# A nanobody against the helical face of a peptidoglycan-binding protein

A phenylalanine on one of the target's helices sat at the centre of this site, with aliphatic side chains beside it and charged ones along one edge. The target was a peptidoglycan-binding protein from an Oscillospiraceae bacterium, possibly a single domain of it, and the binder was a 125-residue nanobody. All structures and effects on binding described here were computational predictions, not measurements.

Target sequence: MIEVLKANGTPVRNLQTMLREINFFYNILPEVIVDGIFDEITKKAVMGFQKRFNLNETGEVDIITFEKIVEEYKRAINNENIS

Starting nanobody: QVQLQESGGGLVQAGGSLRLSCAASGRTSDIESTGWFRQAPGKEREFVATIYKIPNVTYYTDSVKGRFTISRDNAKNTVYLQMNSLKPDDTAVYYCAALTGPGSSFFDPNNDIYWGQGTQVTVSS

Modelled complex:
Amino acid sequence: MIEVLKANGTPVRNLQTMLREINFFYNILPEVIVDGIFDEITKKAVMGFQKRFNLNETGEVDIITFEKIVEEYKRAINNENIS
Amino acid sequence: QVQLQESGGGLVQAGGSLRLSCAASGRTSDIESTGWFRQAPGKEREFVATIYKIPNVTYYTDSVKGRFTISRDNAKNTVYLQMNSLKPDDTAVYYCAALTGPGSSFFDPNNDIYWGQGTQVTVSS
């Protein structure tokens, strides 16, 4: 089963947006295109995030990884606005 | 504090649909995310779906992707779970839960998690 045909769209676009903003802060990820397609670059970005935050480096976004991405996204956008 | 009230559970045949509601009261502005969990008899409570206010994003467990949709009505302080194409394996007590603190996790026992009372969903074959 091809993941691109099932899960792509707005949820993947949201993920890619969060990873891009996090990457501005940590510079740990390849540059992710916000296109709603969970491709190899997006997977590598998830793996880089997981490695940086001591999560299992699966490249899959489980709920634990998702919660941490949201947390770090909020931290990144707040720090961008506050020195 | 936050109080949660579930509704909308019931008995439905396989292939059918139900919509669960989770109405929040109290300090609802403190809610950062609302999620649904379920617990089948003899099993551990498992995560189903969550929705965040900011950013406005959702996440679903694999077994419900494409069948369930979580949504929020801010005017009513209510989160919904639309469950379509129901299967007998979806039979469980469904609980809504809310996280109020920044950096909170449903899976950190030290976090303030507010739970509803649960609503029974039974899917017959």
């Amino acid at each position: 089963m091809i993941e691109v045909l099932k899960a792509n769209g707005t949820p993947v676009r949201n993920l890619q947006t969060m990873l891009r903003e996090i990457n501005f802060f940590y510079n740990i990820l390849p540059e992710v295109i916000v296109d709603g397609i969970f491709d190899e670059i997006t997977k590598k970005a998830v793996m880089g995030f997981q490695k940086r935050f001591n999560l299992n480096e699966t490249g899959e976004v489980d709920i634990i990884t998702f919660e941490k991405i949201v947390e770090e996204y909020k931290r990144a956008i707040n720090n961008e606005n506050i020195s | 504090q936050v109080q949660l009230q579930e509704s909308g559970g019931g008995l439905v045949q396989a292939g059918g649909s139900l919509r669960l509601s989770c109405a929040a009261s109290g300090r609802t502005s403190d809610i950062e995310s609302t999620g649904w969990f379920r617990q089948a008899p003899g099993k551990e409570r498992e995560f189903v779906a969550t929705i965040y206010k900011i950013p406005n994003v959702t996440y679903y467990t694999d077994s419900v992707k494409g069948r369930f949709t979580i949504s929020r009505d801010n005017a009513k302080n209510t989160v919904y779970l639309q469950m379509n194409s129901l299967k007998p394996d979806d039979t469980a007590v469904y609980y809504c839960a809310a996280l109020t603190g920044p950096g909170s996790s449903f899976f950190d026992p030290n976090n303030d998690i507010y739970w509803g009372q649960g609503t029974q969903v039974t899917v017959s074959s």

Residues are numbered sequentially along each chain, without an antibody numbering scheme, and every mutation was in the binder.

At the start, the binder's CDR2 loop surrounded that phenylalanine, target Phe66, with Tyr52, Val57 and Tyr59. CDR3 covered target Ile63, Ile64 and Glu67, framework Phe47 also met target Ile63, and CDR1 supplied a salt bridge to target Lys74.

## The aromatic residues around target Ile63 and Glu67

Y59W enlarged a CDR2 tyrosine that lay against target Val61, Asp62, Ile63 and Phe66 and hydrogen-bonded to the backbone of Val61 and Ile63. In the computational screen, it was predicted to weaken binding. The tryptophan kept those neighbours and reached target Glu3, Val4 and Leu5, while binder Thr61 and Gly103 gained hydrogen bonds. Both backbone bonds at position 59 were lost, however, which may have outweighed the gains.

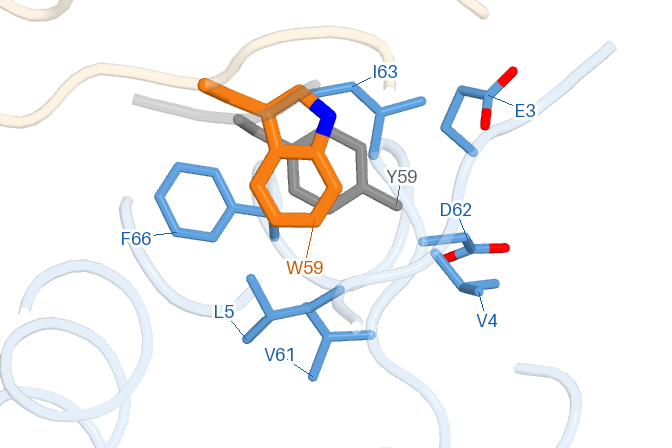
Y59W, with the old side chain in gray, the new one in orange and target residues, including Val61, Ile63 and Phe66, in blue. Throughout, dashed lines are the polar contacts of just the one model drawn; the text counts only contacts that most of the models share.

F106R replaced a CDR3 phenylalanine whose backbone hydrogen-bonded to target Glu67. In this binder, it sharply reduced predicted binding. No reliable pose emerged. Arginine might seem a natural partner for glutamate, but the existing bond came from the main chain, and the ring may have helped hold the loop in place.

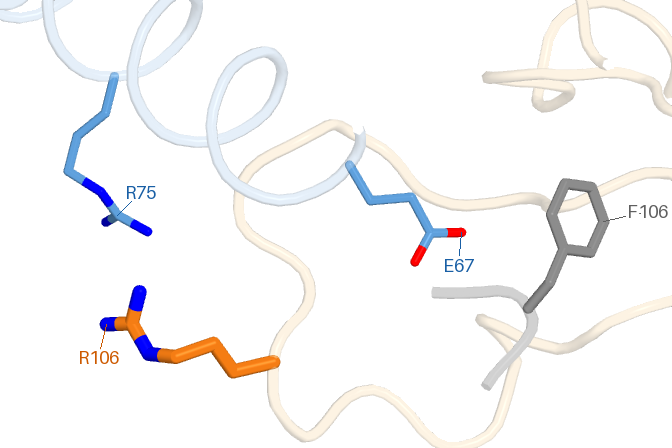
F106R laid onto the earlier pose, near target Glu67 and Arg75.

G103S and F107V changed a CDR3 glycine that grazed target Glu71 and a phenylalanine resting on target Ile63, Ile64 and Glu67. Scoring placed the pair far below the current lead, still the starting design. The complex could not be modelled with confidence. Valine may have been too short, or serine may have restricted the loop.

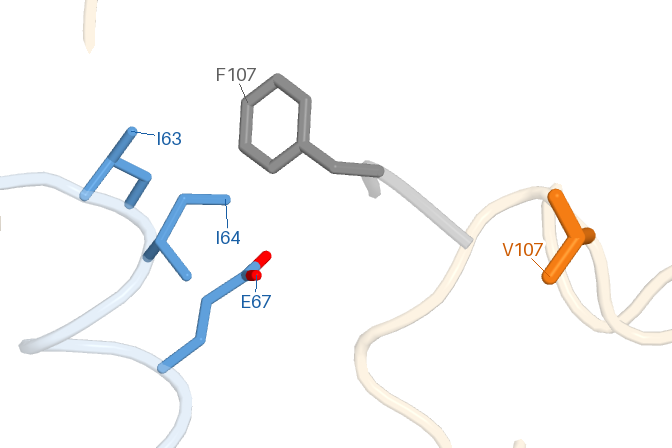
F107V laid onto the earlier pose, beside target Ile63, Ile64 and Glu67.

P55I replaced the CDR2 proline lying against target Val70, Tyr73 and Lys74, while F107Y added a hydroxyl to the ring over target Ile63 and Ile64. Introducing both greatly decreased predicted affinity. The binder's placement became uncertain, perhaps through lost loop rigidity or a polar group on a hydrophobic patch.

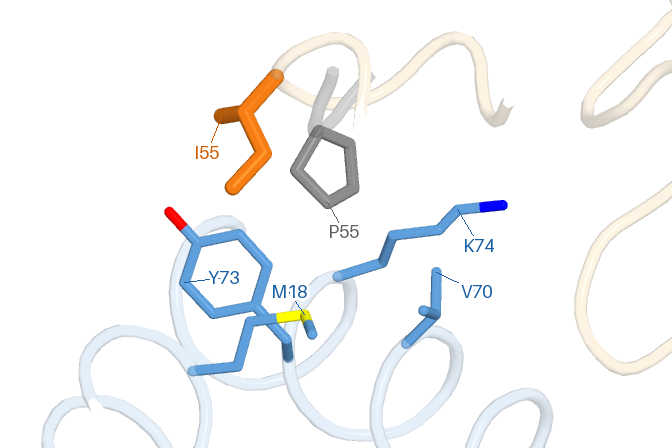
P55I with target Met18, Val70, Tyr73 and Lys74.

## The CDR2 flanks and the charged edge

T50V and T58E altered two CDR2 threonines in marginal contact with target Ile63 and Phe66, respectively. On evaluation, this variant was predicted to bind more strongly, and it became the current lead. The new side chains were just as peripheral, so the contacts did not explain the gain, and neither mutation could be credited alone.

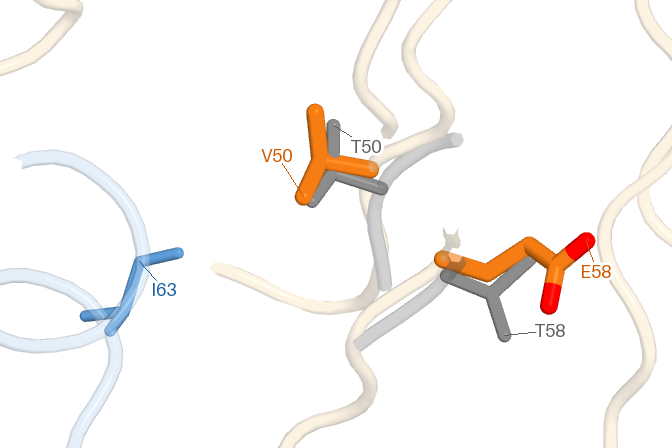
T50V and T58E, shown with target Ile63.

E32L replaced the CDR1 glutamate paired with target Lys74, and came with F106R at the backbone contact to target Glu67. For predicted binding, the combination was highly detrimental. It gave no dependable pose. F106R had done the same alone, so the cost of giving up the salt bridge remained unknown.

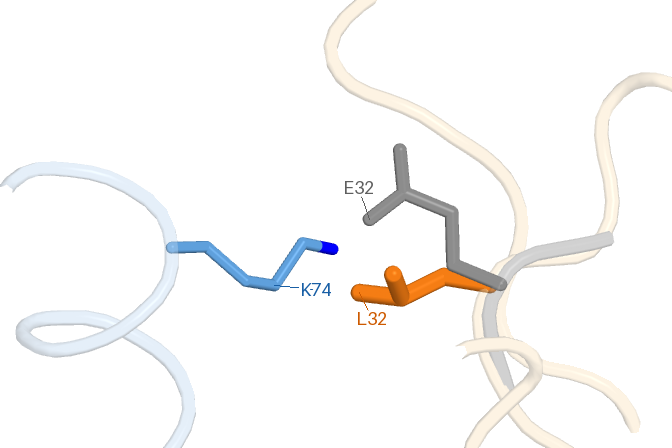
E32L laid onto the earlier pose, opposite target Lys74.

## Position 59 and the surface beside target Phe66

V50D put a charge at the fringe of target Ile63, and Y59Q removed the ring spanning target Val61, Asp62, Ile63 and Phe66. The screen predicted much weaker binding. No convincing arrangement was found, plausibly because both polar side chains would have had to shed water against a largely hydrophobic surface.

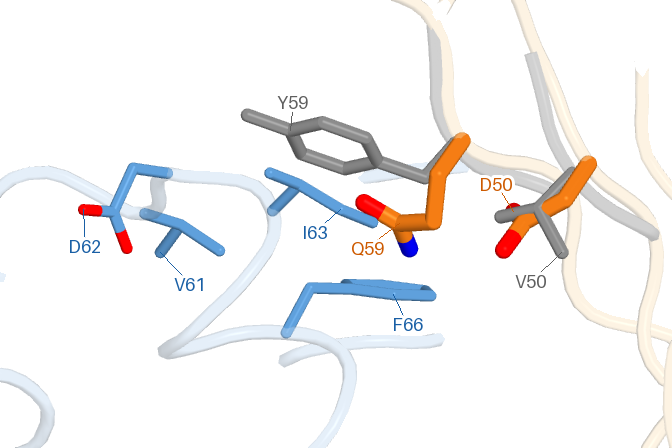
V50D and Y59Q laid onto the earlier pose, with target Val61, Asp62, Ile63 and Phe66.

Y59W was tried again at that tyrosine, now with F107L at the phenylalanine covering target Ile63, Ile64 and Glu67. In this binder, the pair boosted predicted binding, and both mutations were carried forward.

Trp59 settled differently this time, against target Pro11, Val12, Leu15, Val61 and Phe66, and kept a hydrogen bond to the Val61 backbone. Leu107 retained both target isoleucines. Binder Val50 closed onto target Ile63 and Phe66, and binder Val57 reached target Met18. An indole offers a broad nonpolar face and a hydrogen-bond donor, which seemed to suit this spot. Since Y59W alone had scored worse, its fit probably depended on Leu107, the earlier Val50 and Glu58, or some combination.

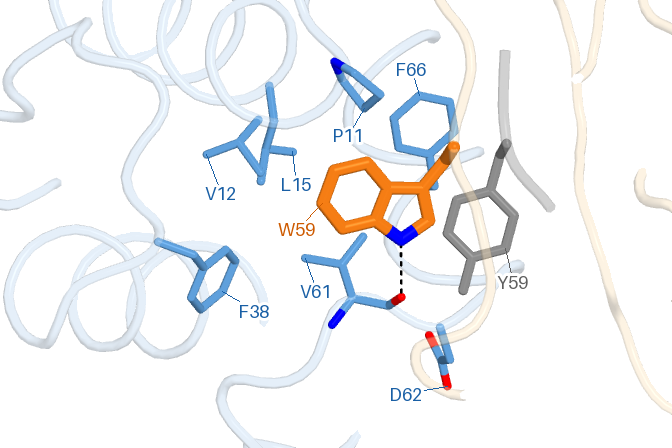
Y59W among target Pro11, Val12, Leu15, Val61 and Phe66.

E58T and W59Y restored two starting residues, where Glu58 now touched target Pro11 and Trp59 bridged target Leu15 and Phe66. Scoring put this variant far below the current lead. The pose shifted, Thr58 only brushed target Phe66, and Tyr59 returned to target Asp62 and Ile63. The contacts recently gained by binder Val50 and Val57 also vanished, suggesting that these CDR2 residues fitted as a unit.

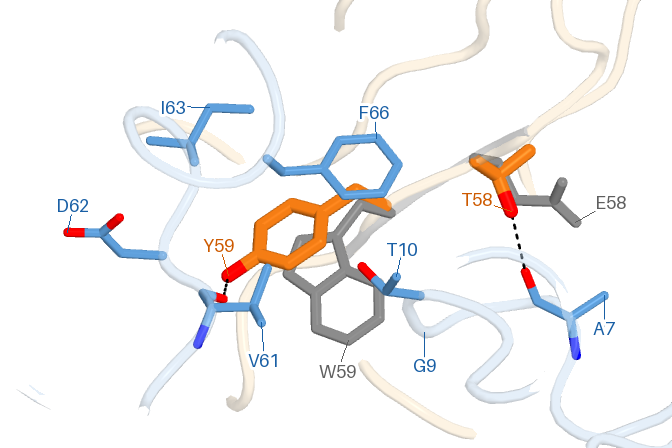
E58T and W59Y, with the old binder laid onto the new pose, near target Val61, Asp62, Ile63 and Phe66.

W59Y alone then replaced the indole that reached target Pro11, Val12 and Leu15. Introducing it greatly decreased computed affinity. Tyrosine kept target Val61 and Phe66, including the backbone hydrogen bond, but lost those three helical residues. This isolated the value of Trp59 in this background and pointed to its wider hydrophobic reach as the reason.

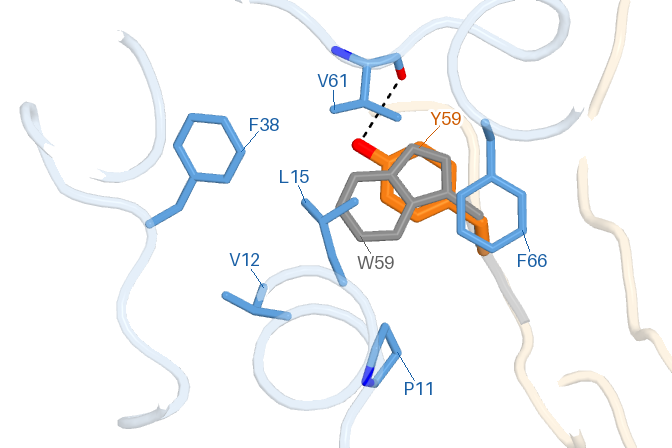
W59Y with target Pro11, Val12, Leu15, Val61 and Phe66.

## CDR3 and the central hydrophobic patch

L99N changed a CDR3 leucine that only skimmed target Glu67. The variant was evaluated as a stronger predicted binder and became the current lead. Asn99 made no more contact than leucine had, leaving the gain unexplained by the interface. A small polar residue may simply have suited the loop or its acidic surroundings.

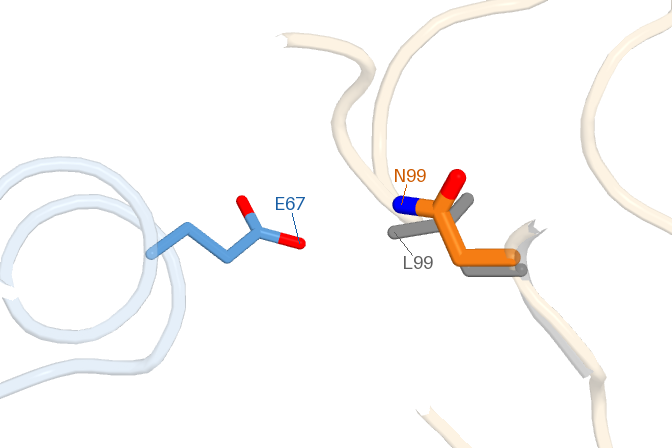
L99N near target Glu67.

W59Y and L107Y placed tyrosines at the contact with target Pro11, Val12 and Leu15 and at the one with target Ile63 and Ile64. For modelled binding, this was strongly detrimental. Tyr59 lost the first group, Tyr107 held only Ile63, and binder Val50, Val57 and Glu58 each lost contact area. W59Y could have accounted for the drop by itself, so the share of L107Y was unclear.

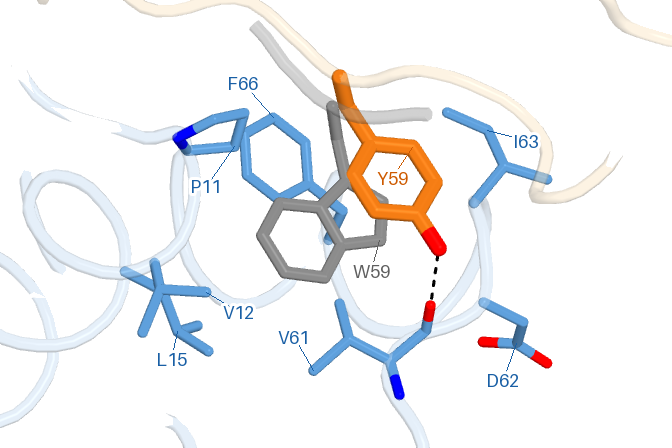
W59Y amid target Pro11, Leu15, Val61, Ile63 and Phe66.

I54V shortened a CDR2 residue at the margin of target Lys74, and V57S replaced the valine nestled against target Asn14, Met18 and Phe66. In the screen, the pair was predicted to weaken binding severely. There was no trustworthy pose. Loss of the valine's nonpolar contacts seemed the likelier cause, though it was not tested separately.

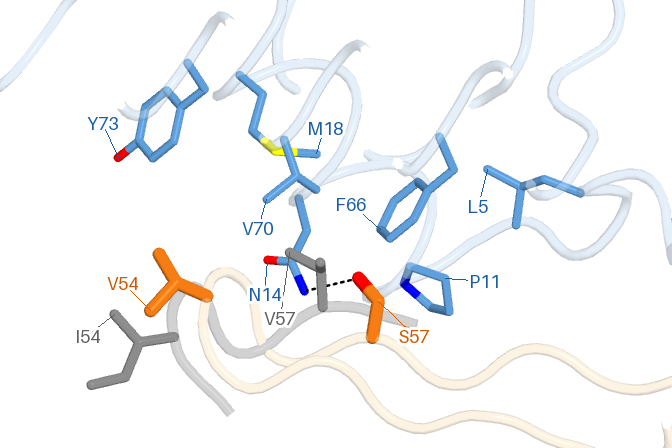
I54V and V57S, with target residues including Asn14, Met18, Phe66 and Val70.

W59M and F106N removed two rings, the indole between target Leu15 and Phe66 and the phenylalanine that now leaned on target Ile63 while its backbone bonded to Glu67. In this binder, they reduced expected binding steeply. The binding mode was left unresolved. Flexible methionine and polar asparagine were probably poor substitutes for broad, rigid surfaces, although either could have been responsible.

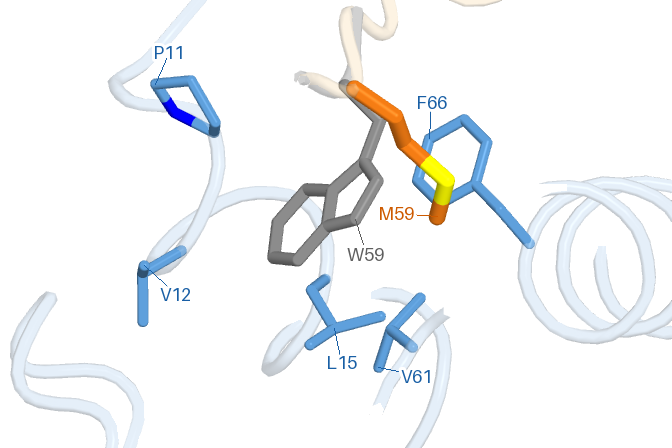
W59M laid onto the earlier pose, with target Pro11, Val12, Leu15, Val61 and Phe66.

## The CDR2 tip and its neighbours

Y52F removed the hydroxyl from a tyrosine lying on target Phe66 and Val70, and N99L restored the leucine near target Glu67. Scoring ranked the variant far below the current lead. It could not be placed reliably. Undoing L99N presumably cost something, and the size of the fall hinted that the hydroxyl mattered too, though it had shown no hydrogen bond to the target.

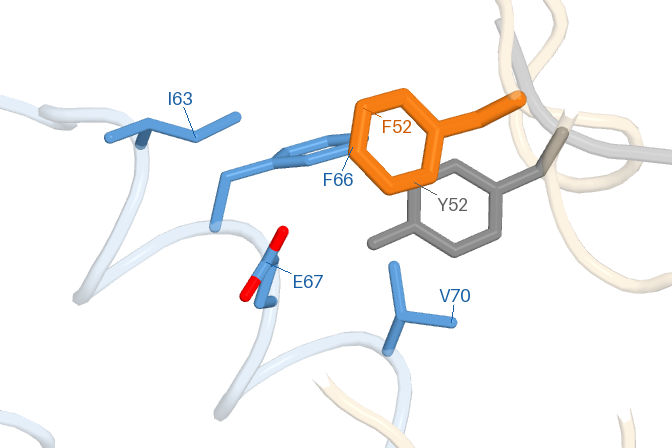
Y52F beside target Ile63, Phe66, Glu67 and Val70.

N56D altered an asparagine in glancing contact with target Asn14, while E58T replaced the glutamate against target Pro11. Introducing them lowered predicted affinity by a wide margin. Asp56 stayed peripheral, and Thr58 only grazed target Pro11 and Phe66. The looser contact with Pro11 or the relocated negative charge may have contributed, but the visible changes were small for so large an effect.

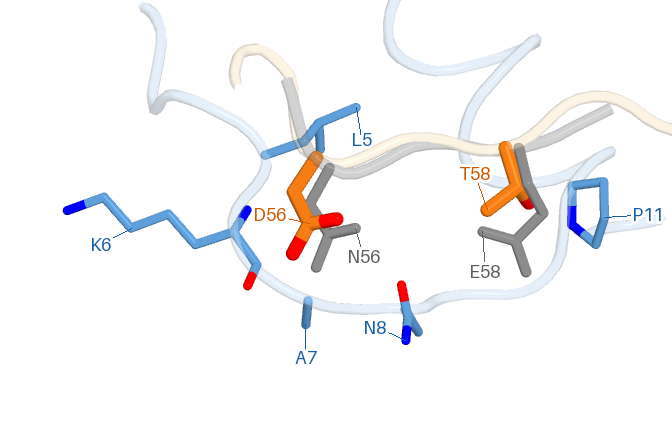
N56D and E58T near target Leu5, Lys6, Ala7, Asn8 and Pro11.

P55V exchanged the proline on target Val70, Tyr73 and Lys74, and G103Q the glycine at the edge of target Glu71. On evaluation, this variant was predicted to bind far more weakly than the current lead. No well-defined complex resulted. Proline and glycine both have unusual backbone preferences, so altered loop shape was a plausible cause, as in the earlier variants at these positions.

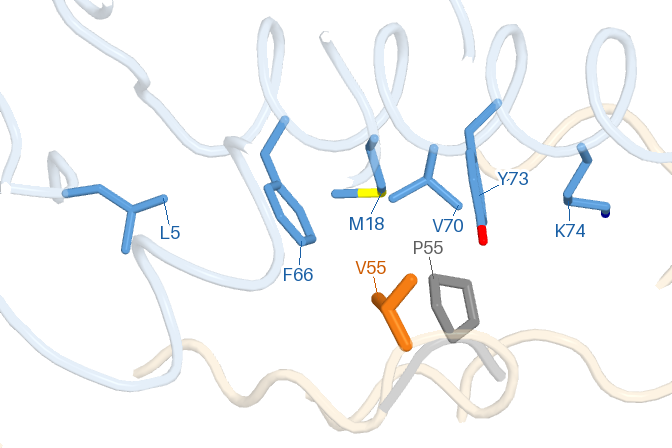
P55V with target residues including Val70, Tyr73 and Lys74.

## Around target Glu67

Y52R replaced the ring on target Phe66 and Val70, and S104Q lengthened a CDR3 serine that scarcely met target Glu67. For predicted binding, the pair was very unfavorable. Arg52 kept both neighbours and formed a salt bridge with target Glu67, but also approached the like charge of target Lys74, while Gln104 remained marginal. Repulsion and the missing ring may have outweighed the new ion pair.

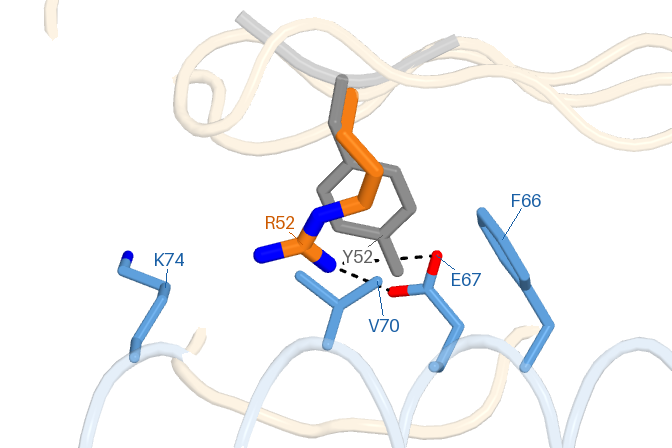
Y52R among target Phe66, Glu67, Val70 and Lys74.

S105K replaced the CDR3 serine that hydrogen-bonded to target Glu67. The screen predicted a large loss of binding. The pose was too uncertain to read contacts from. Despite its complementary charge, lysine was probably too long for a position suited to a short hydrogen-bonding group.

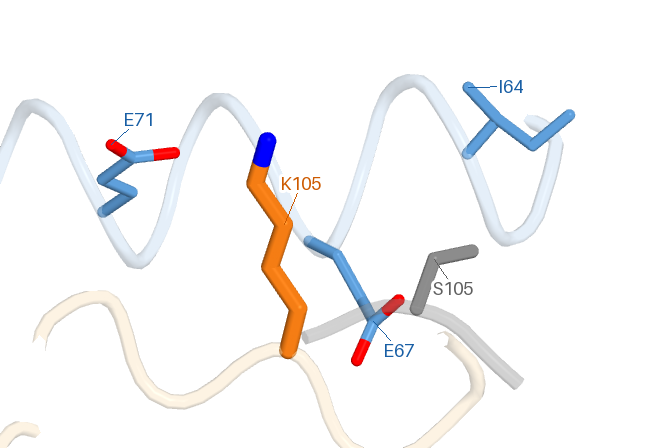
S105K near target Ile64, Glu67 and Glu71.

## The interface as a whole

The best design was the lead established by L99N, carrying T50V, T58E, Y59W, L99N and F107L. It was predicted to bind far better than the starting nanobody, and its interface was modelled with confidence.

Final nanobody: QVQLQESGGGLVQAGGSLRLSCAASGRTSDIESTGWFRQAPGKEREFVAVIYKIPNVEWYTDSVKGRFTISRDNAKNTVYLQMNSLKPDDTAVYYCAANTGPGSSFLDPNNDIYWGQGTQVTVSS

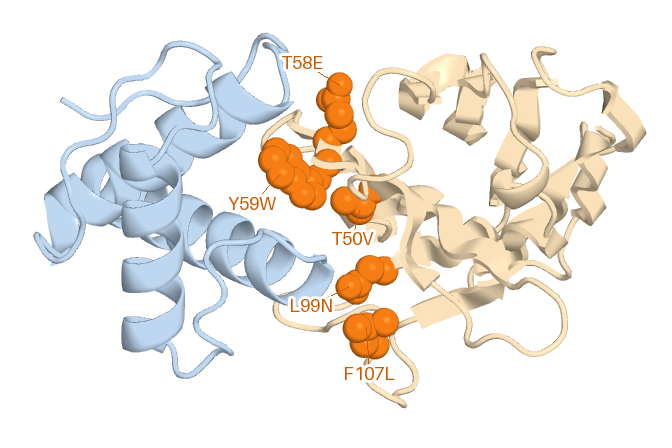
The final complex, with the target in pale blue, the binder in pale orange and side chains that differ from the start as orange spheres.

The predictions favored broad hydrophobic coverage of target Phe66 and Ile63, extended to Pro11, Val12 and Leu15. The clearest evidence was for binder Trp59, which supplied that reach while hydrogen-bonding to the target Val61 backbone, but helped only in designs also carrying Val50, Glu58 and Leu107. Around it, the favored binder had compact nonpolar residues at 50 and 57, tyrosine at 52, proline at 55, glutamate at 58, phenylalanine at 106 and leucine at 107. Most of these preferences came from paired mutations and were correspondingly less certain.

Along the charged edge, the predictions favored asparagine over leucine at binder position 99 and a small hydrogen-bonding serine at 105, with binder Glu32 still paired to target Lys74. They disfavored variants that made the hydrophobic contacts polar or replaced binder Pro55 or Gly103. They also ran against long, positively charged side chains near target Glu67: every variant with one at binder position 52, 105 or 106 was predicted to bind far worse, even when a salt bridge formed.